# Nanobody designs against HypA

The target is the hydrogenase maturation nickel metallochaperone HypA from the Patescibacteria group.

Target sequence: MHDLHLADKIIKQILEFGRQNNLQKIKSAYIKIGDIFEHGETISPENLQFNLIILSKATLAEGAKYEVEKMDNLGEYEIVEIEG

Starting nanobody, numbered sequentially along the chain: EVQLQASGGGFVQPGGSLRLSCAASGSTFSYYKRGWFRQAPGKEREFVSAIRVRFDEKSYYADSVKGRFTISRDNSKNTVYLQMNSLRAEDTATYYCAPTIRFRGGYRSIYWGQGTQVTVSS

A model of the two together, with the target as the first chain:
Amino acid sequence: MHDLHLADKIIKQILEFGRQNNLQKIKSAYIKIGDIFEHGETISPENLQFNLIILSKATLAEGAKYEVEKMDNLGEYEIVEIEG
Amino acid sequence: EVQLQASGGGFVQPGGSLRLSCAASGSTFSYYKRGWFRQAPGKEREFVSAIRVRFDEKSYYADSVKGRFTISRDNSKNTVYLQMNSLRAEDTATYYCAPTIRFRGGYRSIYWGQGTQVTVSS
Repeated sequence: MHDLHLADKIIKQILEFGRQNNLQKIKSAYIKIGDIFEHGETISPENLQFNLIILSKATLAEGAKYEVEKMDNLGEYEIVEIEG
Repeated sequence: EVQLQASGGGFVQPGGSLRLSCAASGSTFSYYKRGWFRQAPGKEREFVSAIRVRFDEKSYYADSVKGRFTISRDNSKNTVYLQMNSLRAEDTATYYCAPTIRFRGGYRSIYWGQGTQVTVSS
């Protein structure tokens, strides 16, 4: 199964931030991710980054650089910083 | 959707103290920092302080309030507090609690709730 559910939630939040702050383009986002499980496996930073790039196409976040940092604790995630 | 309720404002003399509260209610999904911003009449809203509500605790302060204000959280009550000590007339403002994210070397919010008035006067 593709782990797009988390990436879909995150991209919608990034795009909403862009809209609420009247940004024309999202240049980058920095995200921290804890232990989030799908099908018995944690979501890897690399897979999340890849899925965010795919979901960004044809949006104001197209071409954005994503930095994803793994945290060793029980937590969902935090959107730490956005640039645009 | 998270709803943030700011409270605890009031009238205080210079040098006094107040403690503001920021309680979360409704949908409790929180994936941003929680922060305080303030706005004096005729001035732009400015960042005061923020705290991480997930993961390890980390706090951030505007230079103008460092050493005088302390932000803290109580996750069991889903509440963030701002302890304001050594208050000055220039701290007079409406204080807003909001979801907070780092942006262009500063801090911004997705949305704003109701504020609480802090008035520091002799």

All structures and binding effects described here are computed, not measured.

## Design 1: p.Tyr31Ser, p.Phe55Trp, p.Arg102Tyr

The p.Tyr31Ser, p.Phe55Trp, p.Arg102Tyr form of the binder is predicted to grip the target far less tightly than the template (the best design so far, here the starting nanobody).

No reliable bound structure emerges. In the template, binder Tyr31 lies against target Gln13 and Tyr77, binder Phe55 fits a patch around target Met71, and binder Arg102 forms a salt bridge with target Glu81. Losing a ring, enlarging another or removing the charge could each be responsible. The template stays.

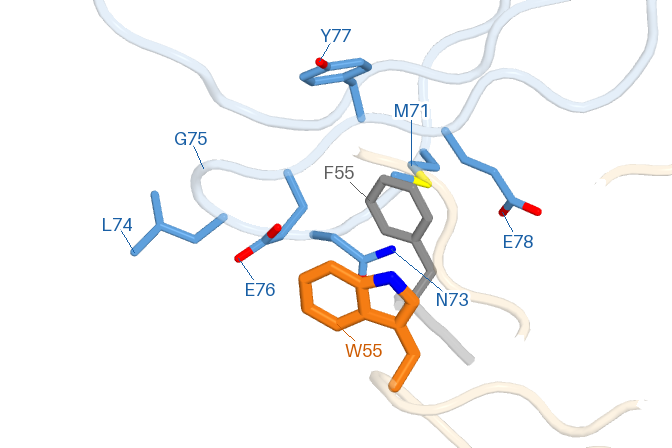
The p.Phe55Trp edit near target Met71, Asn73 and Glu78, with the old side chain gray, the new one orange and target residues blue. Each close-up shows one of several predicted models, with close polar atoms joined by dashes; the text counts only contacts that most of the models share.

## Design 2: p.Phe29Tyr, p.Asp56Asn, p.Gly105Arg

In the p.Phe29Tyr, p.Asp56Asn, p.Gly105Arg variant, predicted recognition of the target is far poorer than in the template.

The binder cannot be placed with confidence, and the old contacts do not explain why: its Phe29 and Asp56 make no lasting contact, while its Gly105 only grazes target Glu83. The CDR3 loop may need glycine's flexibility, but that edit is not isolated. All three are dropped.

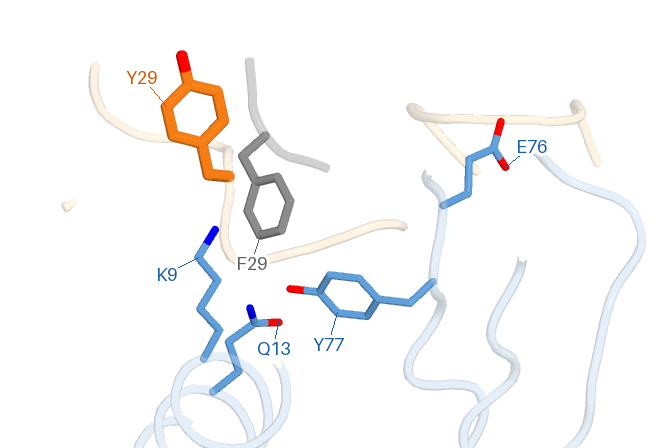
The p.Phe29Tyr edit with target Lys9, Gln13, Glu76 and Tyr77.

## Design 3: p.Phe55Trp, p.Ile101Phe, p.Arg102Tyr

Consider p.Phe55Trp, p.Ile101Phe and p.Arg102Tyr. Relative to the template, computed affinity is sharply lowered.

Binder Ile101 sits between target Phe17 and the target strand from Ile79 to Ile82, where a rigid ring may not fit. However, the variant has no dependable pose and shares its other two edits with design 1, so the cause remains open. None is kept.

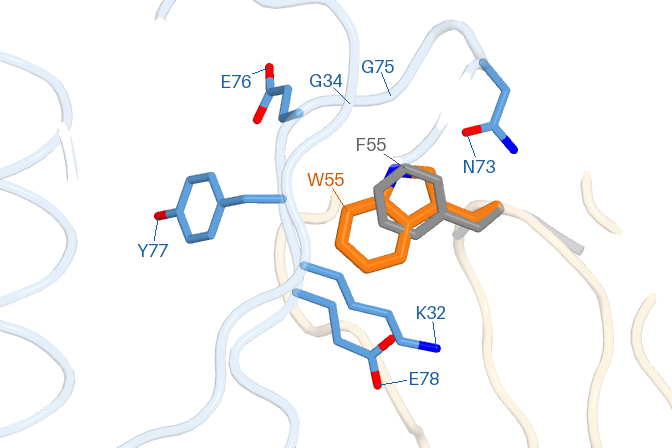
The p.Phe55Trp edit, laid onto the template's pose, near target Lys32, Asn73 and Glu78.

## Design 4: p.Tyr32Ile, p.Gly105Asn, p.Ser109Val

With p.Tyr32Ile, p.Gly105Asn and p.Ser109Val on the binder, modelled affinity is greatly decreased relative to the template.

No convincing complex forms. In the template, binder Tyr32 rests on target Ile79, while binder Gly105 and Ser109 only skim the surface. Lost aromatic packing or an altered CDR3 shape could account for the drop, and the template is unchanged.

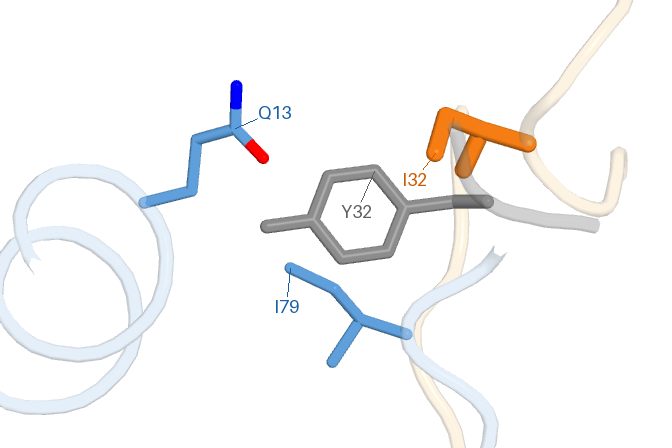
The p.Tyr32Ile edit, laid onto the template's pose, with target Gln13 and Ile79.

## Design 5: p.Phe29Ser, p.Ser30Gly, p.Arg108Ala

Together, p.Phe29Ser, p.Ser30Gly and p.Arg108Ala are predicted to make the nanobody a tighter binder than the template.

Binder positions 29 and 30 previously hold no stable contact. Now Ser29 lies against target Tyr77 and hydrogen-bonds through its backbone to target Gln13. Binder Gly30 takes over from neighbouring Tyr31 in pairing with the backbone of target Ile79. Binder Tyr31 and Tyr32 give up packing on target Tyr77 and Ile79 but gain hydrogen bonds to target Gln13 and Glu76, respectively. Binder Ala108 keeps the contact with target Phe17.

Smaller residues plausibly let CDR1 settle differently along the strand, although no single edit can be credited. This design becomes the template.

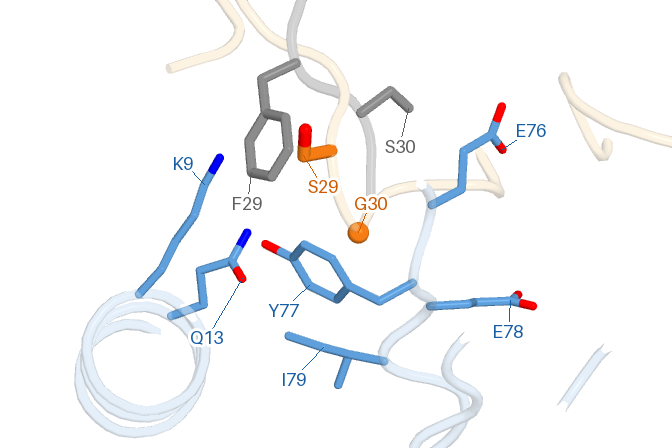
The p.Phe29Ser and p.Ser30Gly edits with target Gln13, Tyr77 and Ile79.

## Design 6: p.Tyr31Phe

In the p.Tyr31Phe variant, the predicted bond with the target is about as strong as in the template.

Removing the hydroxyl costs the hydrogen bond to target Gln13, but the ring stays against that residue and also reaches target Ile79. Either the hydrogen bond is worth little or the added packing offsets it. The template keeps tyrosine.

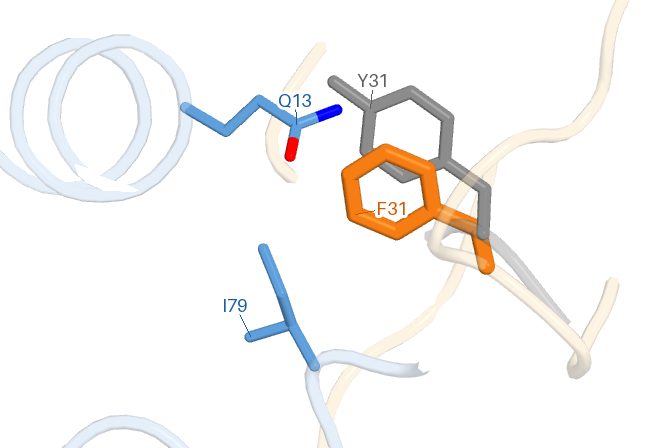
The p.Tyr31Phe edit with target Gln13 and Ile79.

## Design 7: p.Arg54Lys, p.Phe103Lys, p.Ser109Gln

The p.Arg54Lys, p.Phe103Lys, p.Ser109Gln form is expected to grip the target much less tightly than the template.

Binder Lys54 preserves the salt bridge to target Glu76, and binder Gln109 the backbone hydrogen bond to target Asn21. Binder Lys103, however, loses the ring's packing against target Phe17, Leu23 and Glu83, and binder Arg102 loses its backbone pairing with target Val80. A charged chain suits a largely hydrophobic site poorly, making p.Phe103Lys the leading suspect. The edits are discarded.

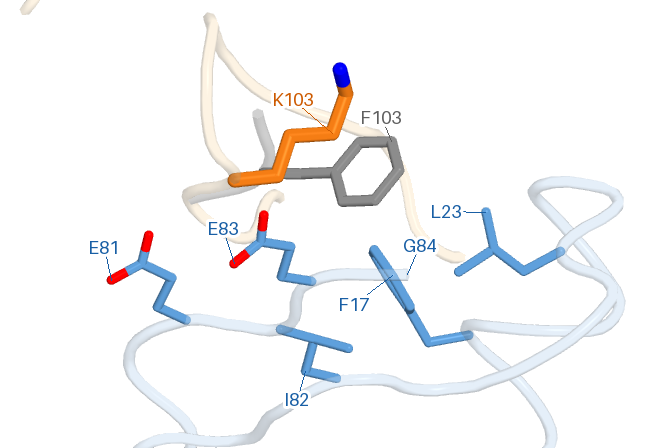
The p.Phe103Lys edit with target Phe17, Leu23 and Glu83.

## Design 8: p.Ile110Leu

Consider p.Ile110Leu. Relative to the template, predicted affinity is neither appreciably raised nor lowered.

Leucine retains isoleucine's contact with target Phe17 but not with Glu16, while binder Tyr111 gains packing against target Gln20. Either hydrophobic isomer seems adequate here. Isoleucine stays.

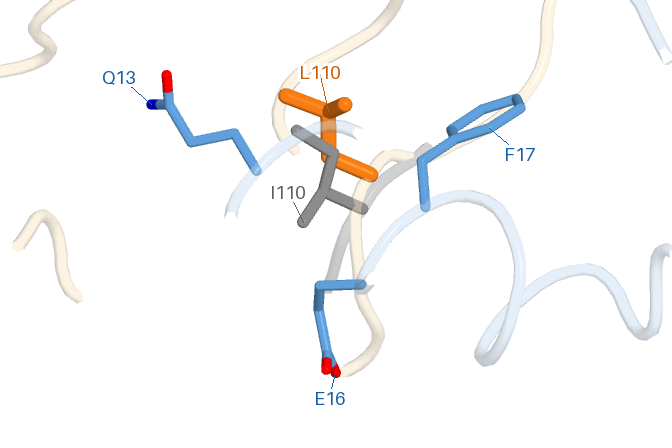
The p.Ile110Leu edit with target Gln13, Glu16 and Phe17.

## Design 9: p.Ala108Tyr

The p.Ala108Tyr edit is predicted to make the nanobody a far looser binder than the template.

Binder Ala108 sits against target Phe17, and with tyrosine there is no trustworthy pose. The starting arginine also contacts Phe17, so size alone is an unlikely explanation. A rigid ring may be unable to bend aside as arginine can. Alanine is retained.

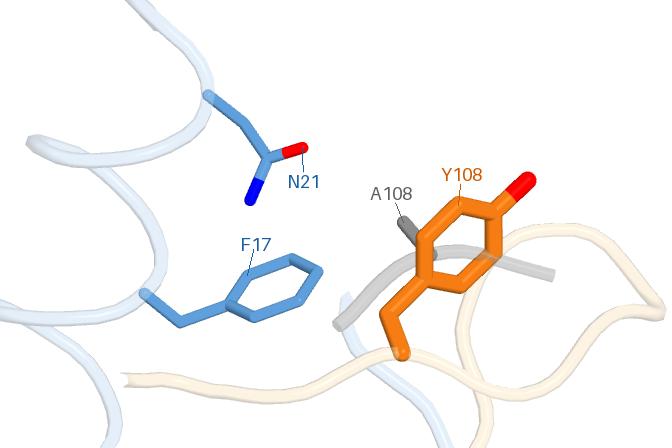
The p.Ala108Tyr edit with target Phe17 and Asn21.

## Design 10: p.Tyr31Gln, p.Tyr32His, p.Phe103Asp

In the p.Tyr31Gln, p.Tyr32His, p.Phe103Asp variant, the computed bond with the target is far weaker than in the template.

The binding mode becomes uncertain. Three engaged binder rings change at once: Tyr31 on target Gln13, Tyr32 along target Glu76 to Glu78, and Phe103 on target Phe17 and Leu23. Aspartate looks especially unsuitable beside those hydrophobic residues and the target's acidic Glu83, though its share cannot be separated. The template stands.

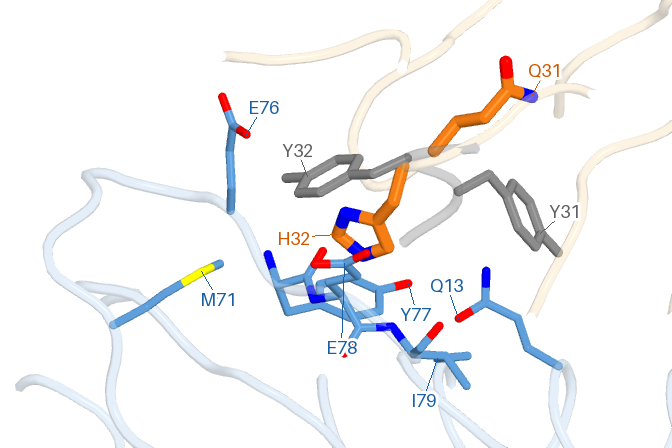
The p.Tyr31Gln and p.Tyr32His edits, laid onto the template's pose, with target Gln13 and Glu76 to Ile79.

## Design 11: p.Ser109Arg

The p.Ser109Arg form is predicted to grip the target far less tightly than the template.

The backbone hydrogen bond to target Asn21 survives. Binder Tyr31 trades its hydrogen bond to target Gln13 for packing against target Ile79, but a similar trade is harmless in design 6. The contacts therefore leave this loss unexplained. The edit is dropped.

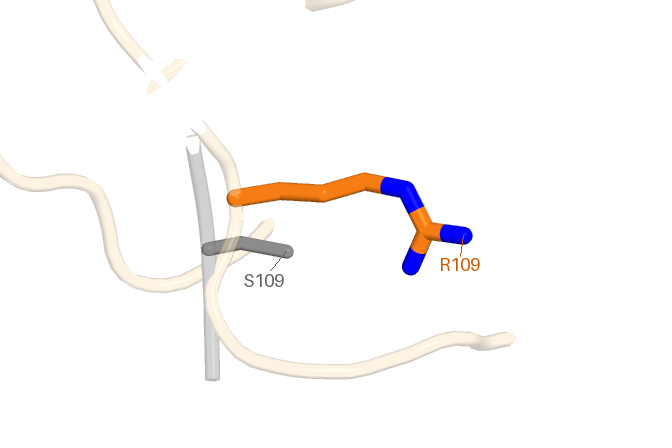
The p.Ser109Arg edit, with no target residue near enough to draw.

## Design 12: p.Arg54Asn

In the p.Arg54Asn variant, modelled recognition of the target is roughly equal to that of the template.

The salt bridge to target Glu76 disappears, as does the hydrogen bond from binder Tyr32 to the backbone of target Tyr77. Surface salt bridges often contribute little because water competes for both charges, which may apply here. The template keeps arginine.

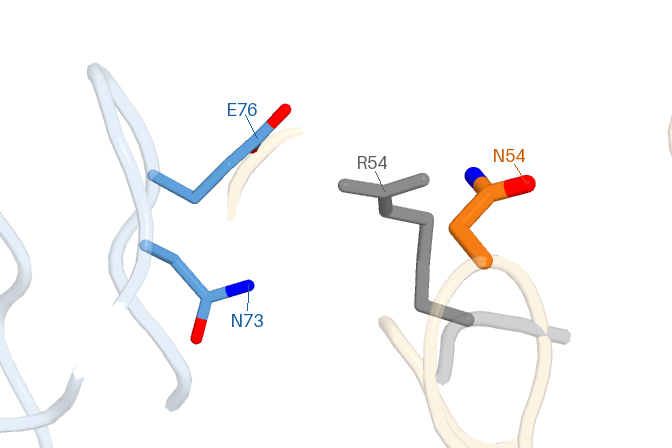
The p.Arg54Asn edit with target Asn73 and Glu76.

## Design 13: p.Ile101Val, p.Ala108Ser, p.Ser109Asn

Consider p.Ile101Val, p.Ala108Ser and p.Ser109Asn. Relative to the template, expected affinity is lowered.

Binder Val101 still meets target Phe17 and the strand, binder Ser108 adds a hydrogen bond to target Asn21, and binder Asn109 keeps its backbone bond there. Binder Tyr31 loses its hydrogen bond to target Gln13. These contacts give no clear cause, although a smaller or more polar neighbour may cover target Phe17 less well. None is carried forward.

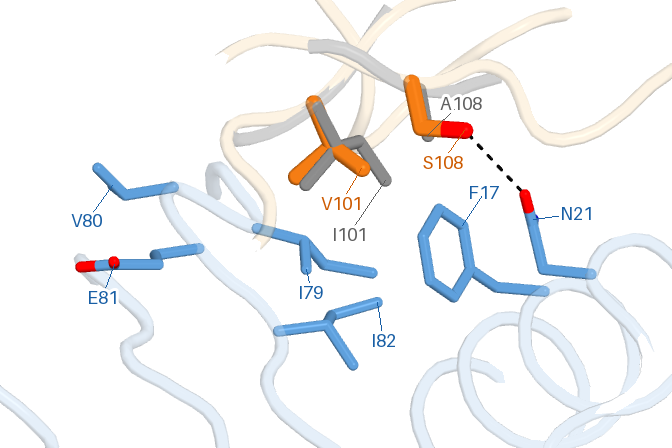
The p.Ile101Val and p.Ala108Ser edits with target Phe17, Asn21 and Ile79 to Ile82.

## Design 14: p.Tyr31Phe, p.Glu57Asp, p.Ile110Leu

With p.Tyr31Phe, p.Glu57Asp and p.Ile110Leu on the binder, predicted affinity approximately matches the template's.

Binder Phe31 and Leu110 make the same contacts as in designs 6 and 8, and position 57 has no persistent contact with either acid in place. Binder Tyr32 loses its hydrogen bond to target Tyr77, and binder Ile101 its contact with target Ile79, at no evident net cost. The template remains.

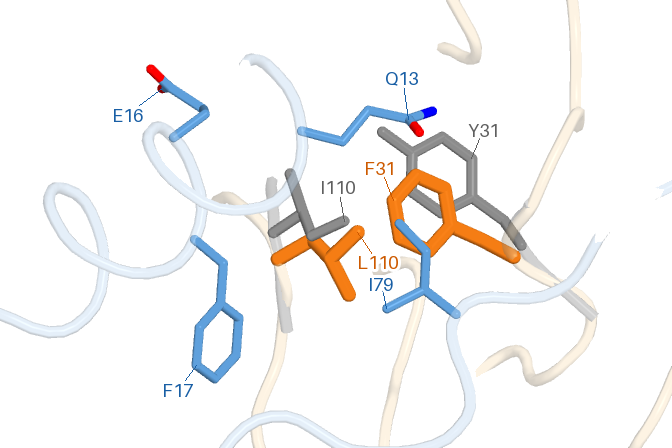
The p.Ile110Leu and p.Tyr31Phe edits with target Gln13, Glu16, Phe17 and Ile79.

## Design 15: p.Gly30Arg, p.Arg102Leu, p.Ile110Thr

Combining p.Gly30Arg, p.Arg102Leu and p.Ile110Thr is predicted to give a much looser binder than the template.

The complex has no well-defined structure. In the template, binder Gly30 and Arg102 pair with the target backbone at Ile79, Val80 and Ile82, while binder Ile110 covers target Phe17. Replacing glycine could distort that pairing, leucine cannot complement the charge of target Glu81, and threonine offers less hydrophobic surface. All three are set aside.

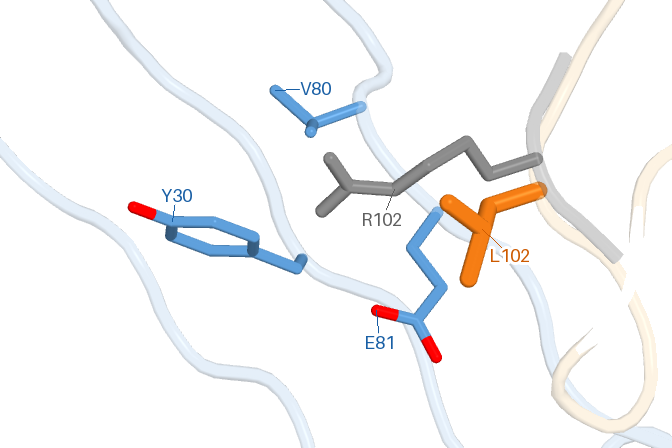
The p.Arg102Leu edit with target Tyr30, Val80 and Glu81.

## Design 16: p.Arg104Phe

In the p.Arg104Phe variant, the modelled bond with the target is much weaker than in the template.

Binder Arg104 hydrogen-bonds to target Glu83 and Gly84. Phenylalanine loses both bonds and merely brushes the strand, and binder Arg102 loses its backbone bond to target Val80. This acidic end of the target chain probably prefers a positive, polar partner. Arginine stays.

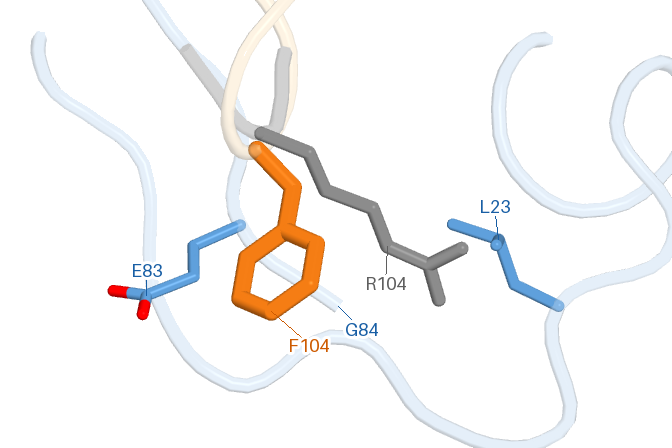
The p.Arg104Phe edit with target Leu23, Glu83 and Gly84.

## Design 17: p.Phe103Trp

The p.Phe103Trp form is computed to grip the target far less tightly than the template.

Tryptophan still reaches target Phe17 and Leu23 but leaves Glu83, and the backbone bond between binder Arg102 and target Val80 is lost. The larger ring may push CDR3 out of position, suggesting that shape matters as well as aromatic character. Phenylalanine is retained.

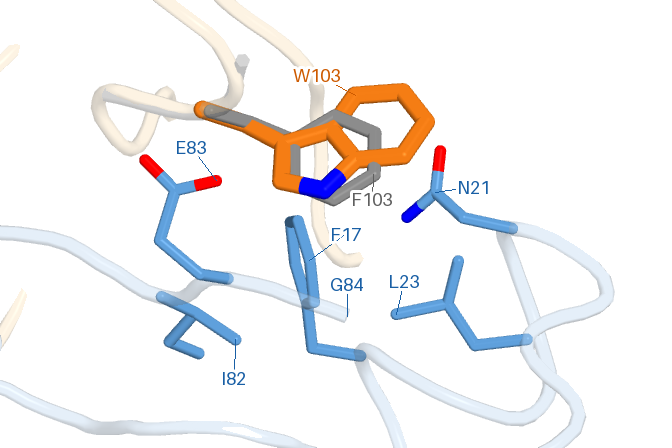
The p.Phe103Trp edit with target Phe17, Leu23 and Glu83.

## Design 18: p.Ser109Pro

In the p.Ser109Pro variant, predicted recognition of the target is improved over the template.

Proline keeps the backbone hydrogen bond to target Asn21, while binder Tyr111 and Trp112 gain packing against target Glu16 and Gln20, respectively. Binder Tyr32 gives up packing on target Glu76 and its hydrogen bond to target Tyr77. Because proline restricts the backbone, it may hold the end of CDR3 against the target helix. This design becomes the template.

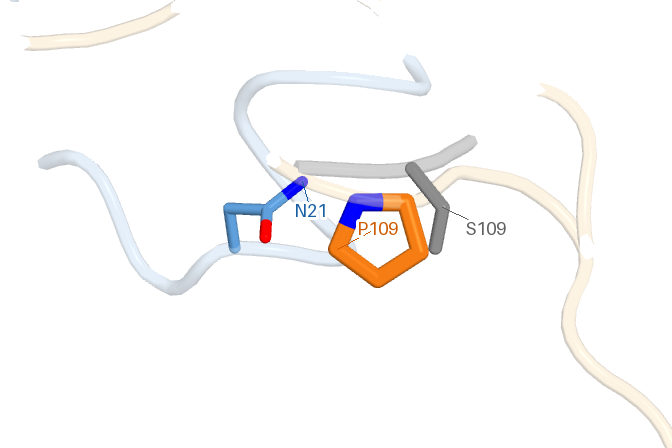
The p.Ser109Pro edit with target Asn21.

## Design 19: p.Arg104Trp

Consider p.Arg104Trp. Relative to the template, computed affinity is greatly lowered.

Tryptophan keeps the hydrogen bonds to target Glu83 and Gly84 and adds packing there. Farther along, however, binder Ile110 and Tyr111 lose contact with target Glu16, and Tyr111 loses its backbone bond to target Gln20. As in design 16, lost charge or aromatic bulk may be the cause. The edit is not kept.

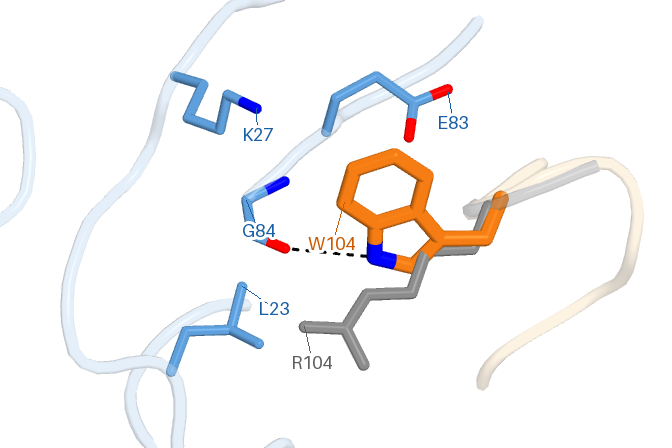
The p.Arg104Trp edit with target Leu23, Lys27, Glu83 and Gly84.

## Combined edits: p.Phe29Ser, p.Ser30Gly, p.Arg108Ala, p.Ser109Pro

Design 18 is the best overall. It is predicted to bind far better than the starting nanobody, with a confidently modelled interface.

Final sequence: EVQLQASGGGFVQPGGSLRLSCAASGSTSGYYKRGWFRQAPGKEREFVSAIRVRFDEKSYYADSVKGRFTISRDNSKNTVYLQMNSLRAEDTATYYCAPTIRFRGGYAPIYWGQGTQVTVSS

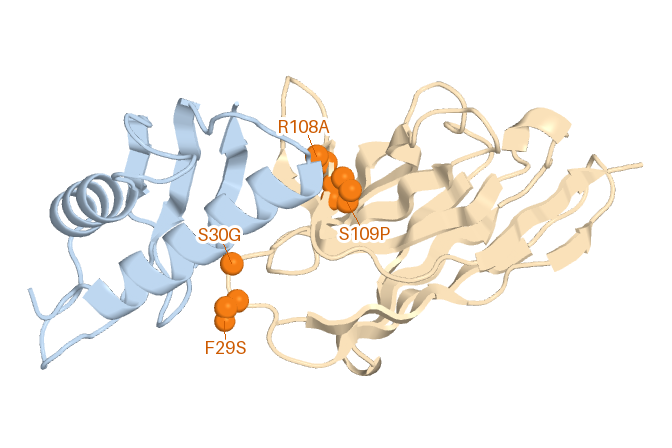
The final complex, with the target pale blue, the binder pale orange and side chains that differ from the start as orange spheres.

## What HypA wants from a binder

The predictions favor a binder that follows the target strand from Tyr77 to Glu83 and covers the helix around target Phe17. In the best design, binder Gly30 and Arg102 pair with the backbone of target Ile79 and Ile82. Small residues at binder positions 29, 30 and 108 are favored as a set, and proline at 109 helps as a single edit.

Around target Phe17, the predictions favor closely fitting hydrophobic side chains: binder Ile101, Phe103, Ala108, and isoleucine or leucine at 110. Binder Arg104 is preferred beside target Glu83 and Gly84. There is more freedom at binder position 31, which accepts tyrosine or phenylalanine, and at 54, where the salt bridge appears dispensable.

The clearest things to avoid on the binder are tryptophan at 103, phenylalanine or tryptophan at 104, tyrosine at 108 and arginine at 109. A charge at 103 and replacements for Tyr32, Phe55, Arg102 or Gly105 also fare poorly in the predictions, although that evidence comes only from combined edits.